Researcher: The target is the GCN5-related N-acetyltransferase from Allomuricauda, and the binder is a 67-residue minibinder.
Target sequence: MTRKVYEQFKDFEILAPQTDDSMAIASLHAQSWQENYRGVFSDRFLNHALIDDRLKIWTKRVNAPSSNQYILLAKQGNVLAGFLCAYMNDHPVYGTLLDNLHVATKYKGLGLGRHLMTMLARKIDNGENYNGMYLWVLEQNQEAIQFYERLGGSLVETVEGNDIGDRPFLKRRYHWKQLDALSGNQIKT
Starting binder sequence: MLSEAERRRLELLRRILKRRGVSMRAEGRTLYLYANSKKVDPRRYISFILNFVFVQFEADPTVVFVD

The two are predicted to dock like this:
């Protein structure tokens, strides 16, 4: 047995990352930006610089994780179908940061994103100093905003960011004070 | 026949793999991978390669490891 499978969800194995996964994670993250952020960041950045930028970041995150870092992968065979990256108890008011949740376009509509969030919600509920969960979503990403709102996220604020990409952008903070809808009996596939 | 976008994506893939000691030759949608030394195992990059090309390609690529 060479790697731990946390659980099976449909045809996907849910796994912790290994060193060999960092490049696939970077590729999926870059693809999500290329699909969703045209017009937010320059075409030069999205088409050429982005993949190298993401390769550097995910190599570091996978190889030298912070003590509160939590990453889940969903794989079907050799294909990375989705991933989640969170930082437990990141904020004293808003709790755990869900920093990344991405599902490859070919695997959308199967409930994988919701399932990964449910696993994170259960992880948070089993921890200390519970204050729920929050995330940032770019204002232009209306598909993601609708998804988070359907899952019960509450808009807290909209601010300007400049910490990713090559241009300033507007981002929304969404918060779940209570996680029972995500971790409980309200799940659809 | 590969589109211009597909050709550019394969060229970028080739450059990324080369920095990691893997040479790639493409014939259409079949990708042949060569280790540049015995210290490199190209099979470790299969998940990356598959995810990297799925965005741009209509048909799944075939990946061949050349010993």
């Amino acid at each position: 047995m060479t790697r731990k499978v946390y659980e099976q969800f449909k045809d996907f194995e849910i796994l912790a990352p290994q060193t060999d996964d960092s490049m696939a994670i970077a590729s999926l993250h870059a693809q999500s930006w290329q699909e969703n952020y045209r017009g937010v960041f320059s075409d030069r950045f999205l088409n050429h610089a982005l993949i190298d930028d993401r390769l550097k970041i995910w190599t570091k995150r996978v190889n030298a994780p912070s003590s509160n870092q939590y990453i889940l992968l969903a794989k079907q065979g050799n294909v990375l179908a989705g991933f989640l990256c969170a930082y437990m108890n990141d904020h004293p008011v808003y709790g755990t940061l869900l920093d990344n949740l991405h599902v490859a376009t070919k695997y959308k509509g199967l409930g994988l994103g919701r399932h990964l969030m449910t696993m994170l919600a259960r992880k948070i509920d089993n921890g200390e100093n519970y204050n729920g969960m929050y995330l940032w979503v770019l204002e232009q990403n209306q598909e993601a905003i609708q998804f988070y709102e359907r899952l019960g996220g509450s808009l807290v604020e909209t601010v300007e960011g400049n910490d990713i990409g090559d241009r300033p952008f507007l981002k929304r903070r969404y918060h779940w004070k209570q996680l029972d809808a995500l971790s409980g009996n309200q799940i659809k596939t | 026949m590969l589109s211009e976008a597909e050709r550019r994506r394969l060229e970028l893939l080739r450059r990324i793999l080369k920095r990691r000691g893997v040479s790639m030759r493409a014939e259409g949608r079949t990708l042949y991978l060569y280790a540049n030394s015995k210290k490199v195992d190209p099979r470790r990059y299969i998940s990356f390669i598959l995810n990297f090309v799925f965005v741009q390609f209509e048909a799944d690529p075939t990946v061949v490891f050349v010993d």
Both the complexes and the binding outcomes discussed here are computed from models, not measured. The first variant pairs p.Asn51Thr with p.Gln56Phe, both on the binder's second helix. What do the old residues touch, and what happens?

Modeller: Asn51 makes a backbone hydrogen bond to target Gln31, while its side chain lies against Leu80 and hydrogen-bonds to that residue's backbone. Gln56 has no steady partner. The variant scores above the starting design and becomes the incumbent, so both swaps are carried forward. Thr51 keeps the side-chain bond to Leu80's backbone and also touches Ala24, but the backbone bond to Gln31 goes. Phe56 now covers Ser27, Ala30 and Gln31. Some contacts from binder Phe48 and Phe52 disappear. The new aromatic surface probably outweighs those losses, though the two swaps arrive together and neither can be credited alone.

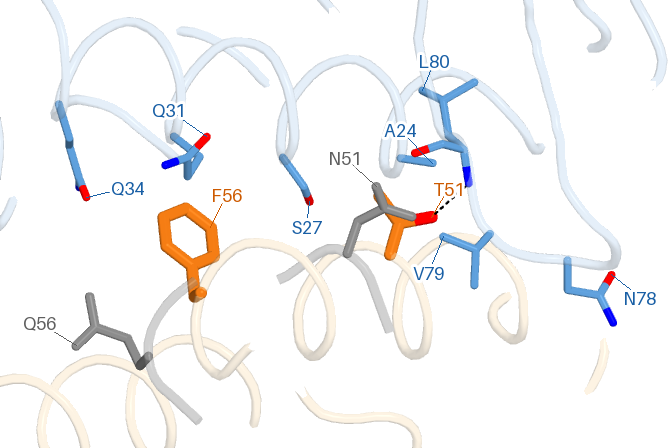
p.Asn51Thr and p.Gln56Phe, with the old side chains in gray, the new ones in orange and target residues, including Ala24, Gln31 and Leu80, in blue. Throughout, dashed lines are the polar contacts of just the one model drawn; a bond that most other predictions lack is treated as absent in the text.

Researcher: Next comes p.Glu6Gly, a single swap on helix 1. Does Glu6 do anything at the interface?

Modeller: Nothing steady; it has no lasting contact with the target. The swap is nonetheless predicted to be beneficial, and Gly6 joins the incumbent. Glycine makes no target contact either, so the contacts leave the gain unexplained.

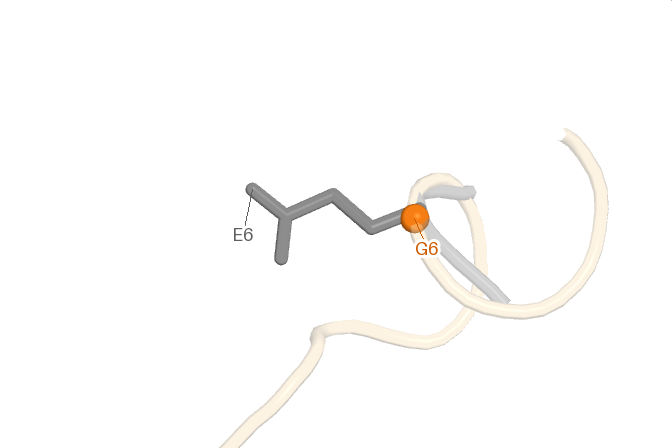
p.Glu6Gly, with no target residue close enough to be drawn.

Researcher: Now p.Phe54Ile, on helix 2. Which target residues does the phenylalanine meet?

Modeller: Phe54 sits against Val79, Ala104, Lys106 and Tyr107. With isoleucine there, predicted affinity is lower, and the incumbent stays. Ile54 still reaches Val79 and Lys106 but loses Ala104 and Tyr107, and binder Glu58 lets go of Lys106 as well. A likely reason is that the smaller side chain covers less of this patch.

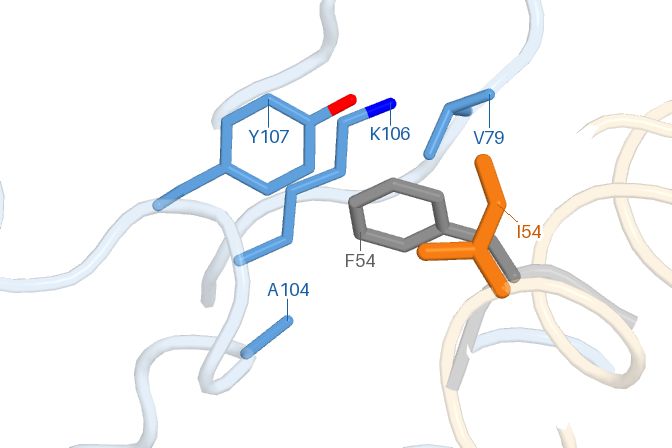
p.Phe54Ile beside target residues Val79, Ala104, Lys106 and Tyr107.

Researcher: The next variant joins p.Ile46Val on helix 2 to p.Ala59Ile in a loop. What is at stake?

Modeller: Ile46 rests on target Asn78; Ala59 has no steady contact. The modelled interface deteriorates badly, and neither swap is kept. Yet Val46 still rests on Asn78, and Ile59 finds nothing steady to touch. The listed contacts don't account for so large a drop, and the pairing hides which swap matters more.

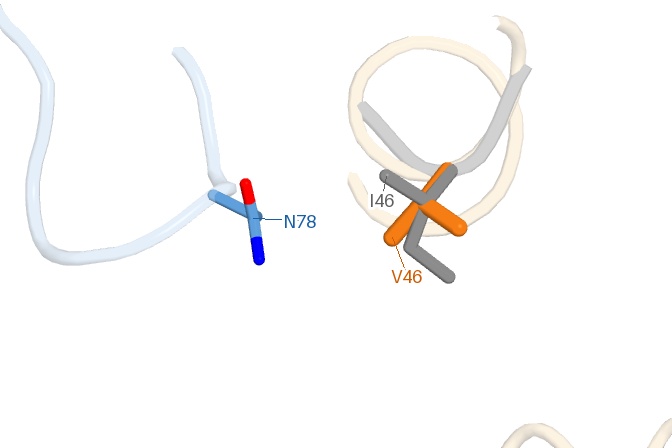
p.Ile46Val beside target Asn78.

Researcher: What about two phenylalanines at once, p.Phe48Val and p.Phe56Val, both on helix 2?

Modeller: In the incumbent, Phe48 lies on target Met23, and Phe56 covers Ala30 and Gln31. The double variant scores far below the incumbent and is dropped. The model no longer settles on a reliable placement, so there are no new contacts to read. Losing two aromatic faces together plausibly strips away too much nonpolar surface, but the shares of blame can't be divided.

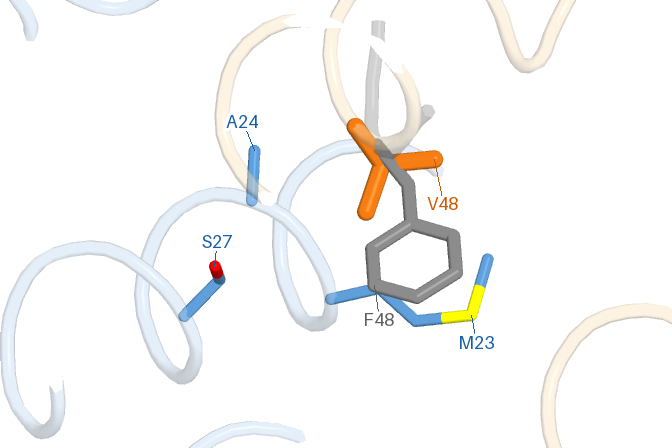
p.Phe48Val near target residues Met23, Ala24 and Ser27.

Researcher: Then p.Phe52Thr, alone, on the same helix. Can a polar side chain do the job?

Modeller: Phe52 presses on target Ser27. The threonine is predicted to be strongly deleterious, and the incumbent holds. Thr52 does form a hydrogen bond to Ser27, and binder Phe48 picks up a contact with that serine. Against that, Thr51 loses Ala24, Phe56 loses Ala30 and Glu58 loses Lys106. One hydrogen bond apparently doesn't repay the loss of a large aromatic side chain.

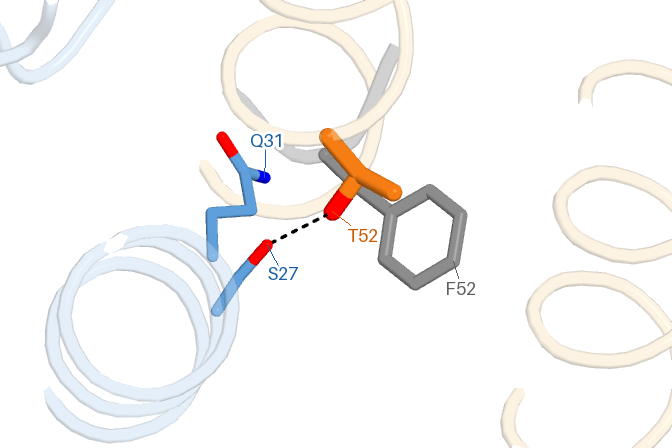
p.Phe52Thr beside target residues Ser27 and Gln31.

Researcher: A four-swap variant follows: p.Glu11Arg on helix 1, with p.Ile49Val, p.Leu50Ala and p.Phe54Leu on helix 2. What do those positions contribute beforehand?

Modeller: Glu11 and Ile49 have no steady contact, and Leu50 only grazes Asn78 and Val79. Phe54 is the substantial one, against Val79, Ala104, Lys106 and Tyr107. Predicted affinity is higher, and all four swaps enter the incumbent. Arg11 and Val49 still lack steady contacts, and Ala50 grazes the same two residues. Leu54 gives up Ala104 but keeps Val79, Lys106 and Tyr107, whereas isoleucine lost Tyr107 too. That retained contact may make leucine easier to accept, but nothing here isolates the source of the gain.

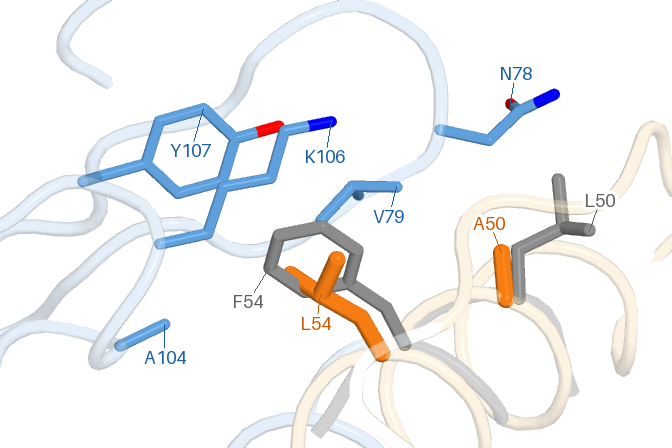
p.Phe54Leu and p.Leu50Ala near target residues Asn78, Val79, Ala104, Lys106 and Tyr107.

Researcher: On that new incumbent, p.Ile16Asn on helix 1 is combined with p.Phe56Val on helix 2. What do they replace?

Modeller: Ile16 touches target Leu55. Phe56 now spreads over Ser27, Ala30, Gln31 and Ile51. The variant scores below the incumbent, so both swaps are set aside. Asn16 gains a hydrogen bond to Asp52 and keeps Leu55, but Val56 has only a marginal contact with Gln31. Binder Arg9 also ends up near target Arg38, where like charges repel. The shrunken contact at 56 is a reasonable suspect, not a proven one.

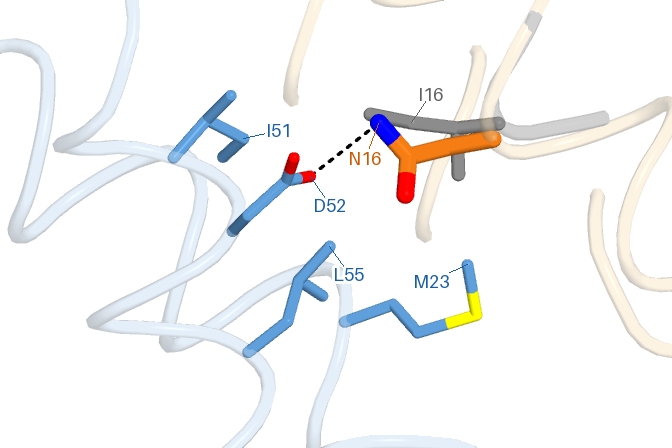
p.Ile16Asn near target residues Met23, Ile51, Asp52 and Leu55.

Researcher: Next, p.Arg9Tyr on helix 1 with p.Ser23Thr on the first strand. Is either residue in use?

Modeller: Arg9 hydrogen-bonds to target Gln34; Ser23 has no steady contact. The pair is predicted to be neutral, and the incumbent is unchanged. Tyr9 keeps the bond to Gln34 and adds contact with Ile51, while Thr23 remains uninvolved. Phe56 loses Ala30. Tyrosine can both hydrogen-bond and offer aromatic surface, which may be why it stands in for arginine here.

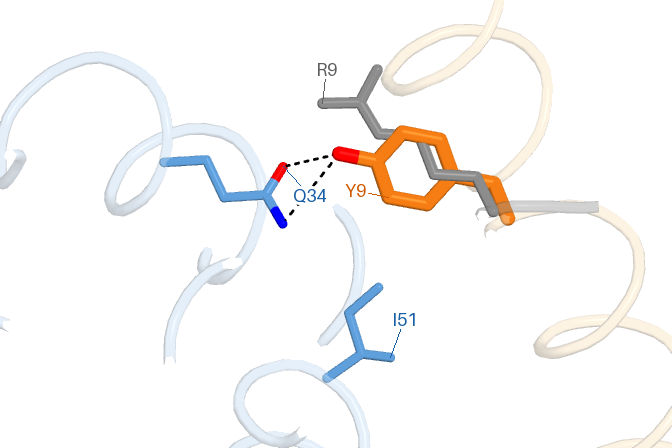
p.Arg9Tyr beside target residues Gln34 and Ile51.

Researcher: And p.Ala50Lys by itself, on helix 2, where alanine only grazes Asn78 and Val79?

Modeller: Predicted affinity barely moves, so Ala50 stays. Lys50 lies more firmly against Val79, without any overall benefit. Lysine's long hydrocarbon stretch probably lets it sit beside a nonpolar residue despite its charge.

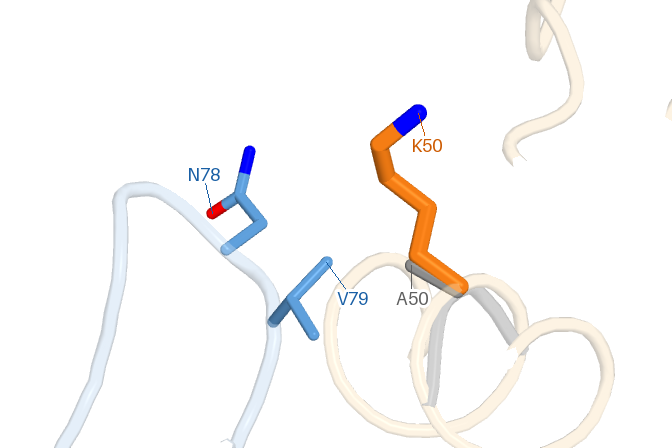
p.Ala50Lys beside target residues Asn78 and Val79.

Researcher: Now p.Arg9Tyr returns, this time with p.Ala59Ile in the loop. What changes?

Modeller: The starting point is familiar: Arg9 bonds to target Gln34, and Ala59 has no steady partner. Once more the variant is level with the incumbent, which remains in place. Tyr9 both bonds to Gln34 and rests on it; Ile59 still touches nothing steadily. This second neutral result suggests position 9 tolerates tyrosine. It also makes Ile59 a less likely culprit in the earlier failure alongside Val46, although the incumbent has changed since then.

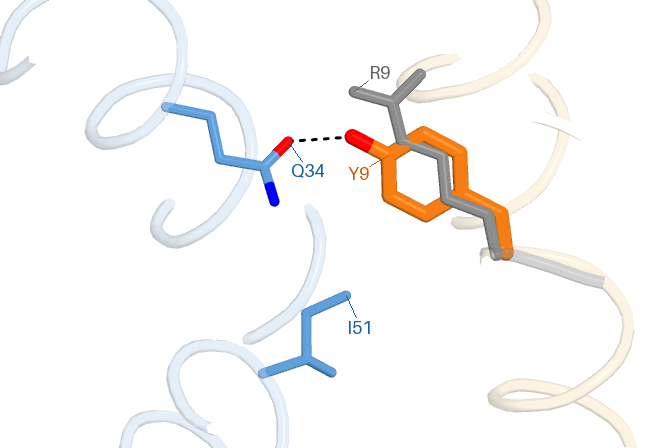
p.Arg9Tyr near target residues Gln34 and Ile51.

Researcher: The next variant changes four contact residues: p.Leu12Val and p.Arg20Ile on helix 1, p.Phe48Val and p.Phe52Leu on helix 2. What do they hold?

Modeller: Leu12 touches target Ile51, Arg20 and Phe48 both lie on Met23, and Phe52 bridges Ser27 and Ile51. The modelled interface collapses, and the incumbent survives. No dependable pose emerges, so the replacements' contacts are unknown. Trimming several side chains around Met23 and Ile51 likely costs too much surface, but no single swap can be singled out.

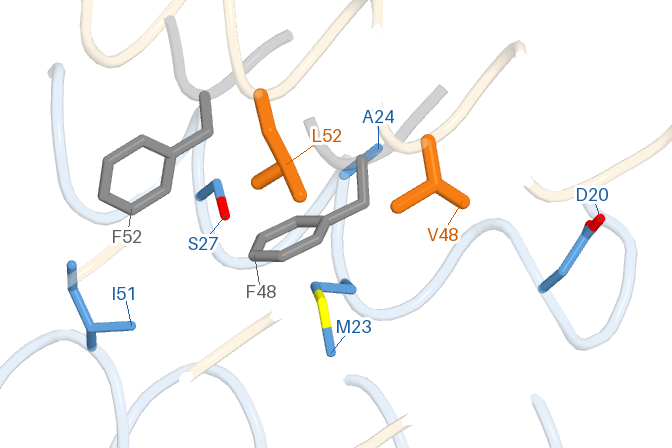
p.Phe48Val and p.Phe52Leu near target residues Asp20, Met23, Ala24, Ser27 and Ile51.

Researcher: What does p.Tyr45Leu do, alone on helix 2?

Modeller: Tyr45 lies against target Met23. Replacing it is predicted to be severely deleterious, and tyrosine stays. Leu45 makes no steady target contact, and binder Asp41 moves close to target Asp20, an unfavourable meeting of negative charges. Since this swap stands alone, the loss is its own; leucine seemingly can't replace the aromatic ring's contact with Met23.

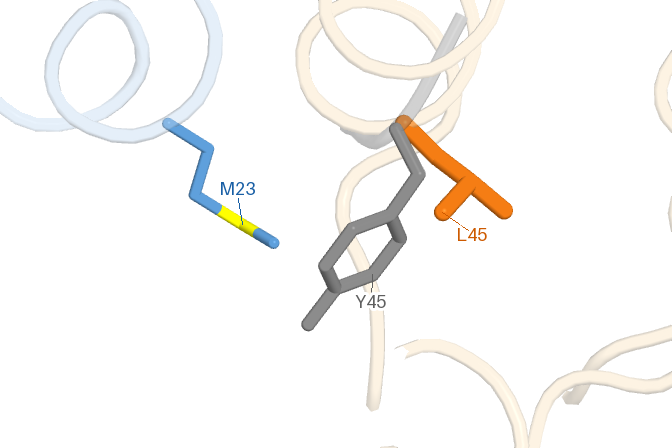
p.Tyr45Leu beside target Met23.

Researcher: Another foursome: p.Arg8Gln on helix 1, then p.Phe48Leu, p.Ala50Gly and p.Phe56Gln on helix 2. Which contacts are exposed to change?

Modeller: Arg8 rests on target Asn47 and its side chain hydrogen-bonds to that residue's backbone. Phe48 covers Met23, Ala50 grazes Asn78 and Val79, and Phe56 spans Ser27, Ala30, Gln31 and Ile51. The variant falls far below the incumbent, and nothing is kept. The binder has no trustworthy docking position, so new contacts can't be described. Loss of aromatic surface at 48 and 56 is a plausible contributor, with the other two swaps confounding it.

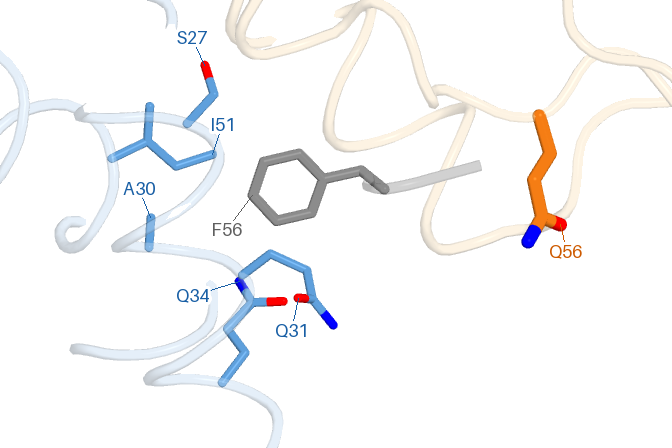
p.Phe56Gln, with the variant laid onto the earlier design's pose, near target residues Ser27, Ala30, Gln31, Gln34 and Ile51.

Researcher: Then p.Arg44Ile, a single swap on helix 2. What is the arginine's role?

Modeller: Arg44 forms a salt bridge with target Asp20 and lies against it. With isoleucine, predicted affinity is much lower, and the incumbent stands. Ile44 touches Asp20 and Met23 but can't pair with the acid. Elsewhere, Arg8 leaves Asn47, Arg15 loses its salt bridge to Asp52, Ser47 loses its hydrogen bond to Lys75, and Arg9 nears target Arg38. The lost charge pairing is the likeliest root.

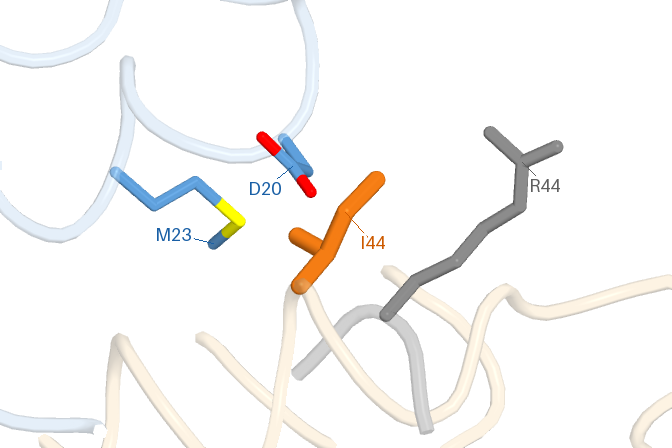
p.Arg44Ile beside target residues Asp20 and Met23.

Researcher: Position 50 again, now p.Ala50Asp. How does it compare with lysine there?

Modeller: Again the alanine being replaced only grazes target Asn78 and Val79. This time the result is far below the incumbent, and the aspartate is rejected. The model finds no convincing arrangement of the complex. Aspartate is charged like lysine but short, without the hydrocarbon length to lie along Val79, which may explain the contrast.

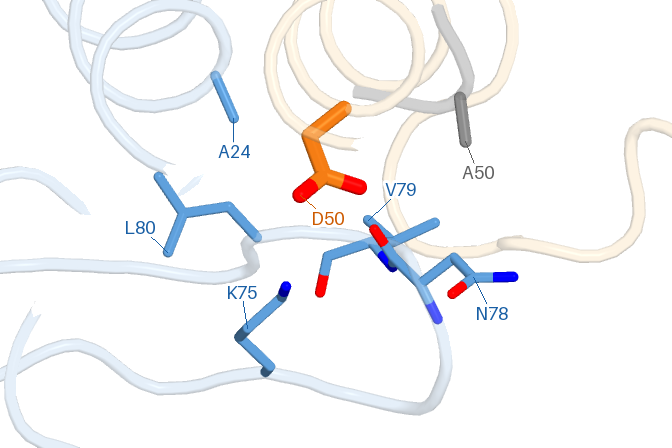
p.Ala50Asp, with the variant laid onto the earlier design's pose, near target residues Ala24, Lys75, Asn78, Val79 and Leu80.

Researcher: What about p.Arg20Gln on helix 1 with p.Phe48His, p.Leu54Phe and p.Phe56Ile on helix 2?

Modeller: Arg20 and Phe48 lie on target Met23, Leu54 on Val79, Lys106 and Tyr107, and Phe56 on Ser27, Ala30, Gln31 and Ile51. The combination is predicted to be heavily deleterious, leaving the incumbent untouched. Its placement is too uncertain to assign contacts. Phenylalanine served at 54 in earlier incumbents, so suspicion leans towards the other swaps, such as the more polar histidine at 48, but they remain unseparated.

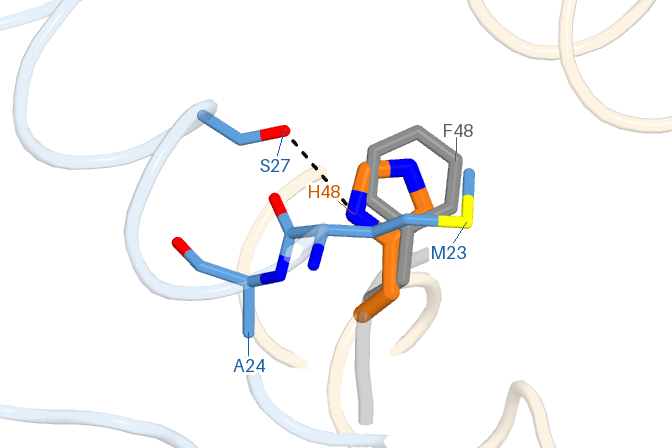
p.Phe48His near target residues Met23, Ala24 and Ser27.

Researcher: And p.Arg19Tyr on helix 1 with p.Tyr45Gln, p.Phe48Ala and p.Leu54Arg on helix 2?

Modeller: Arg19 forms a salt bridge with target Asp52; Tyr45 and Phe48 rest on Met23; Leu54 meets Val79, Lys106 and Tyr107. The variant scores far below the incumbent, which keeps all four original residues. Again, no reliable pose is available. Aromatic cover over Met23 shrinks at two positions at once, a likely part of the problem, but the combined result can't apportion the damage.

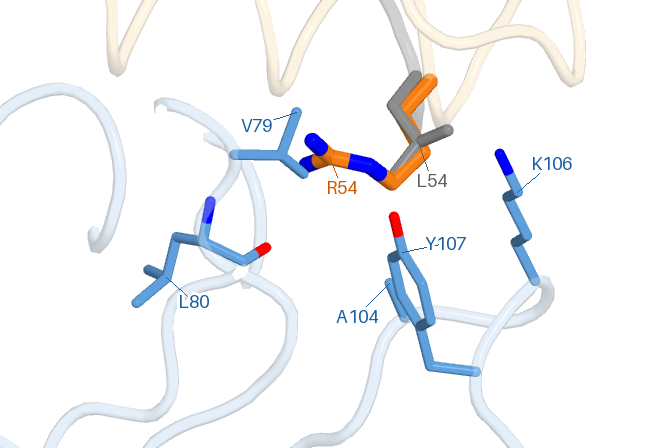
p.Leu54Arg, with the variant laid onto the earlier design's pose, near target residues Val79, Leu80, Ala104, Lys106 and Tyr107.

Researcher: Which design finishes as the overall best?

Modeller: The incumbent established by the four-swap variant with Leu54. Relative to the start it carries p.Glu6Gly, p.Glu11Arg, p.Ile49Val, p.Leu50Ala, p.Asn51Thr, p.Phe54Leu and p.Gln56Phe. It is predicted to be far better than the starting design, with a confidently modelled interface.
Final binder sequence: MLSEAGRRRLRLLRRILKRRGVSMRAEGRTLYLYANSKKVDPRRYISFVATFVLVFFEADPTVVFVD

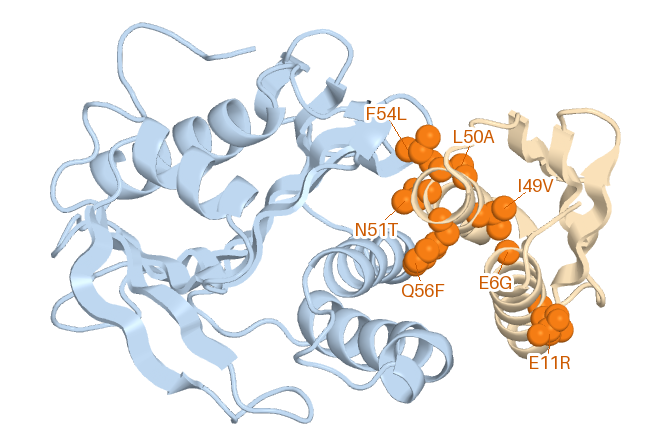
The whole final complex, target in pale blue and binder in pale orange, with side chains that differ from the start shown as orange spheres.

Researcher: What does this target want from a binder?

Modeller: The predictions favor a broad nonpolar face on helix 2, flanked by positive charge. Tyr45 and Phe52 have the clearest support: Tyr45 covers target Met23, Phe52 covers Ser27 and Ile51, and a single swap at either is costly. Large aromatics also look preferable at 48 and 56, since every variant that shrinks them or makes them more polar does worse, though always in company with other swaps.

At 44, keep a positive side chain to pair with Asp20. Arg15 and Arg19 similarly face Asp52, although neither has been tested alone. Position 54 suits a sizeable nonpolar side chain against Val79, Lys106 and Tyr107; phenylalanine and leucine both appear in successful designs, while isoleucine loses ground. Thr51 pairs a contact with Ala24 and Leu80 with a hydrogen bond to Leu80's backbone.

Position 50 accepts alanine or lysine, but aspartate should be avoided. Position 9 seems to tolerate arginine or tyrosine, provided the contact with Gln34 survives. More broadly, the predictions advise against trading aromatic cover for an isolated hydrogen bond, or removing several contact residues at once. They also counsel humility: Gly6 helps without touching the target, and the variant with Val46 fails while its listed contact persists. Contacts guide the next choice, but they don't explain everything.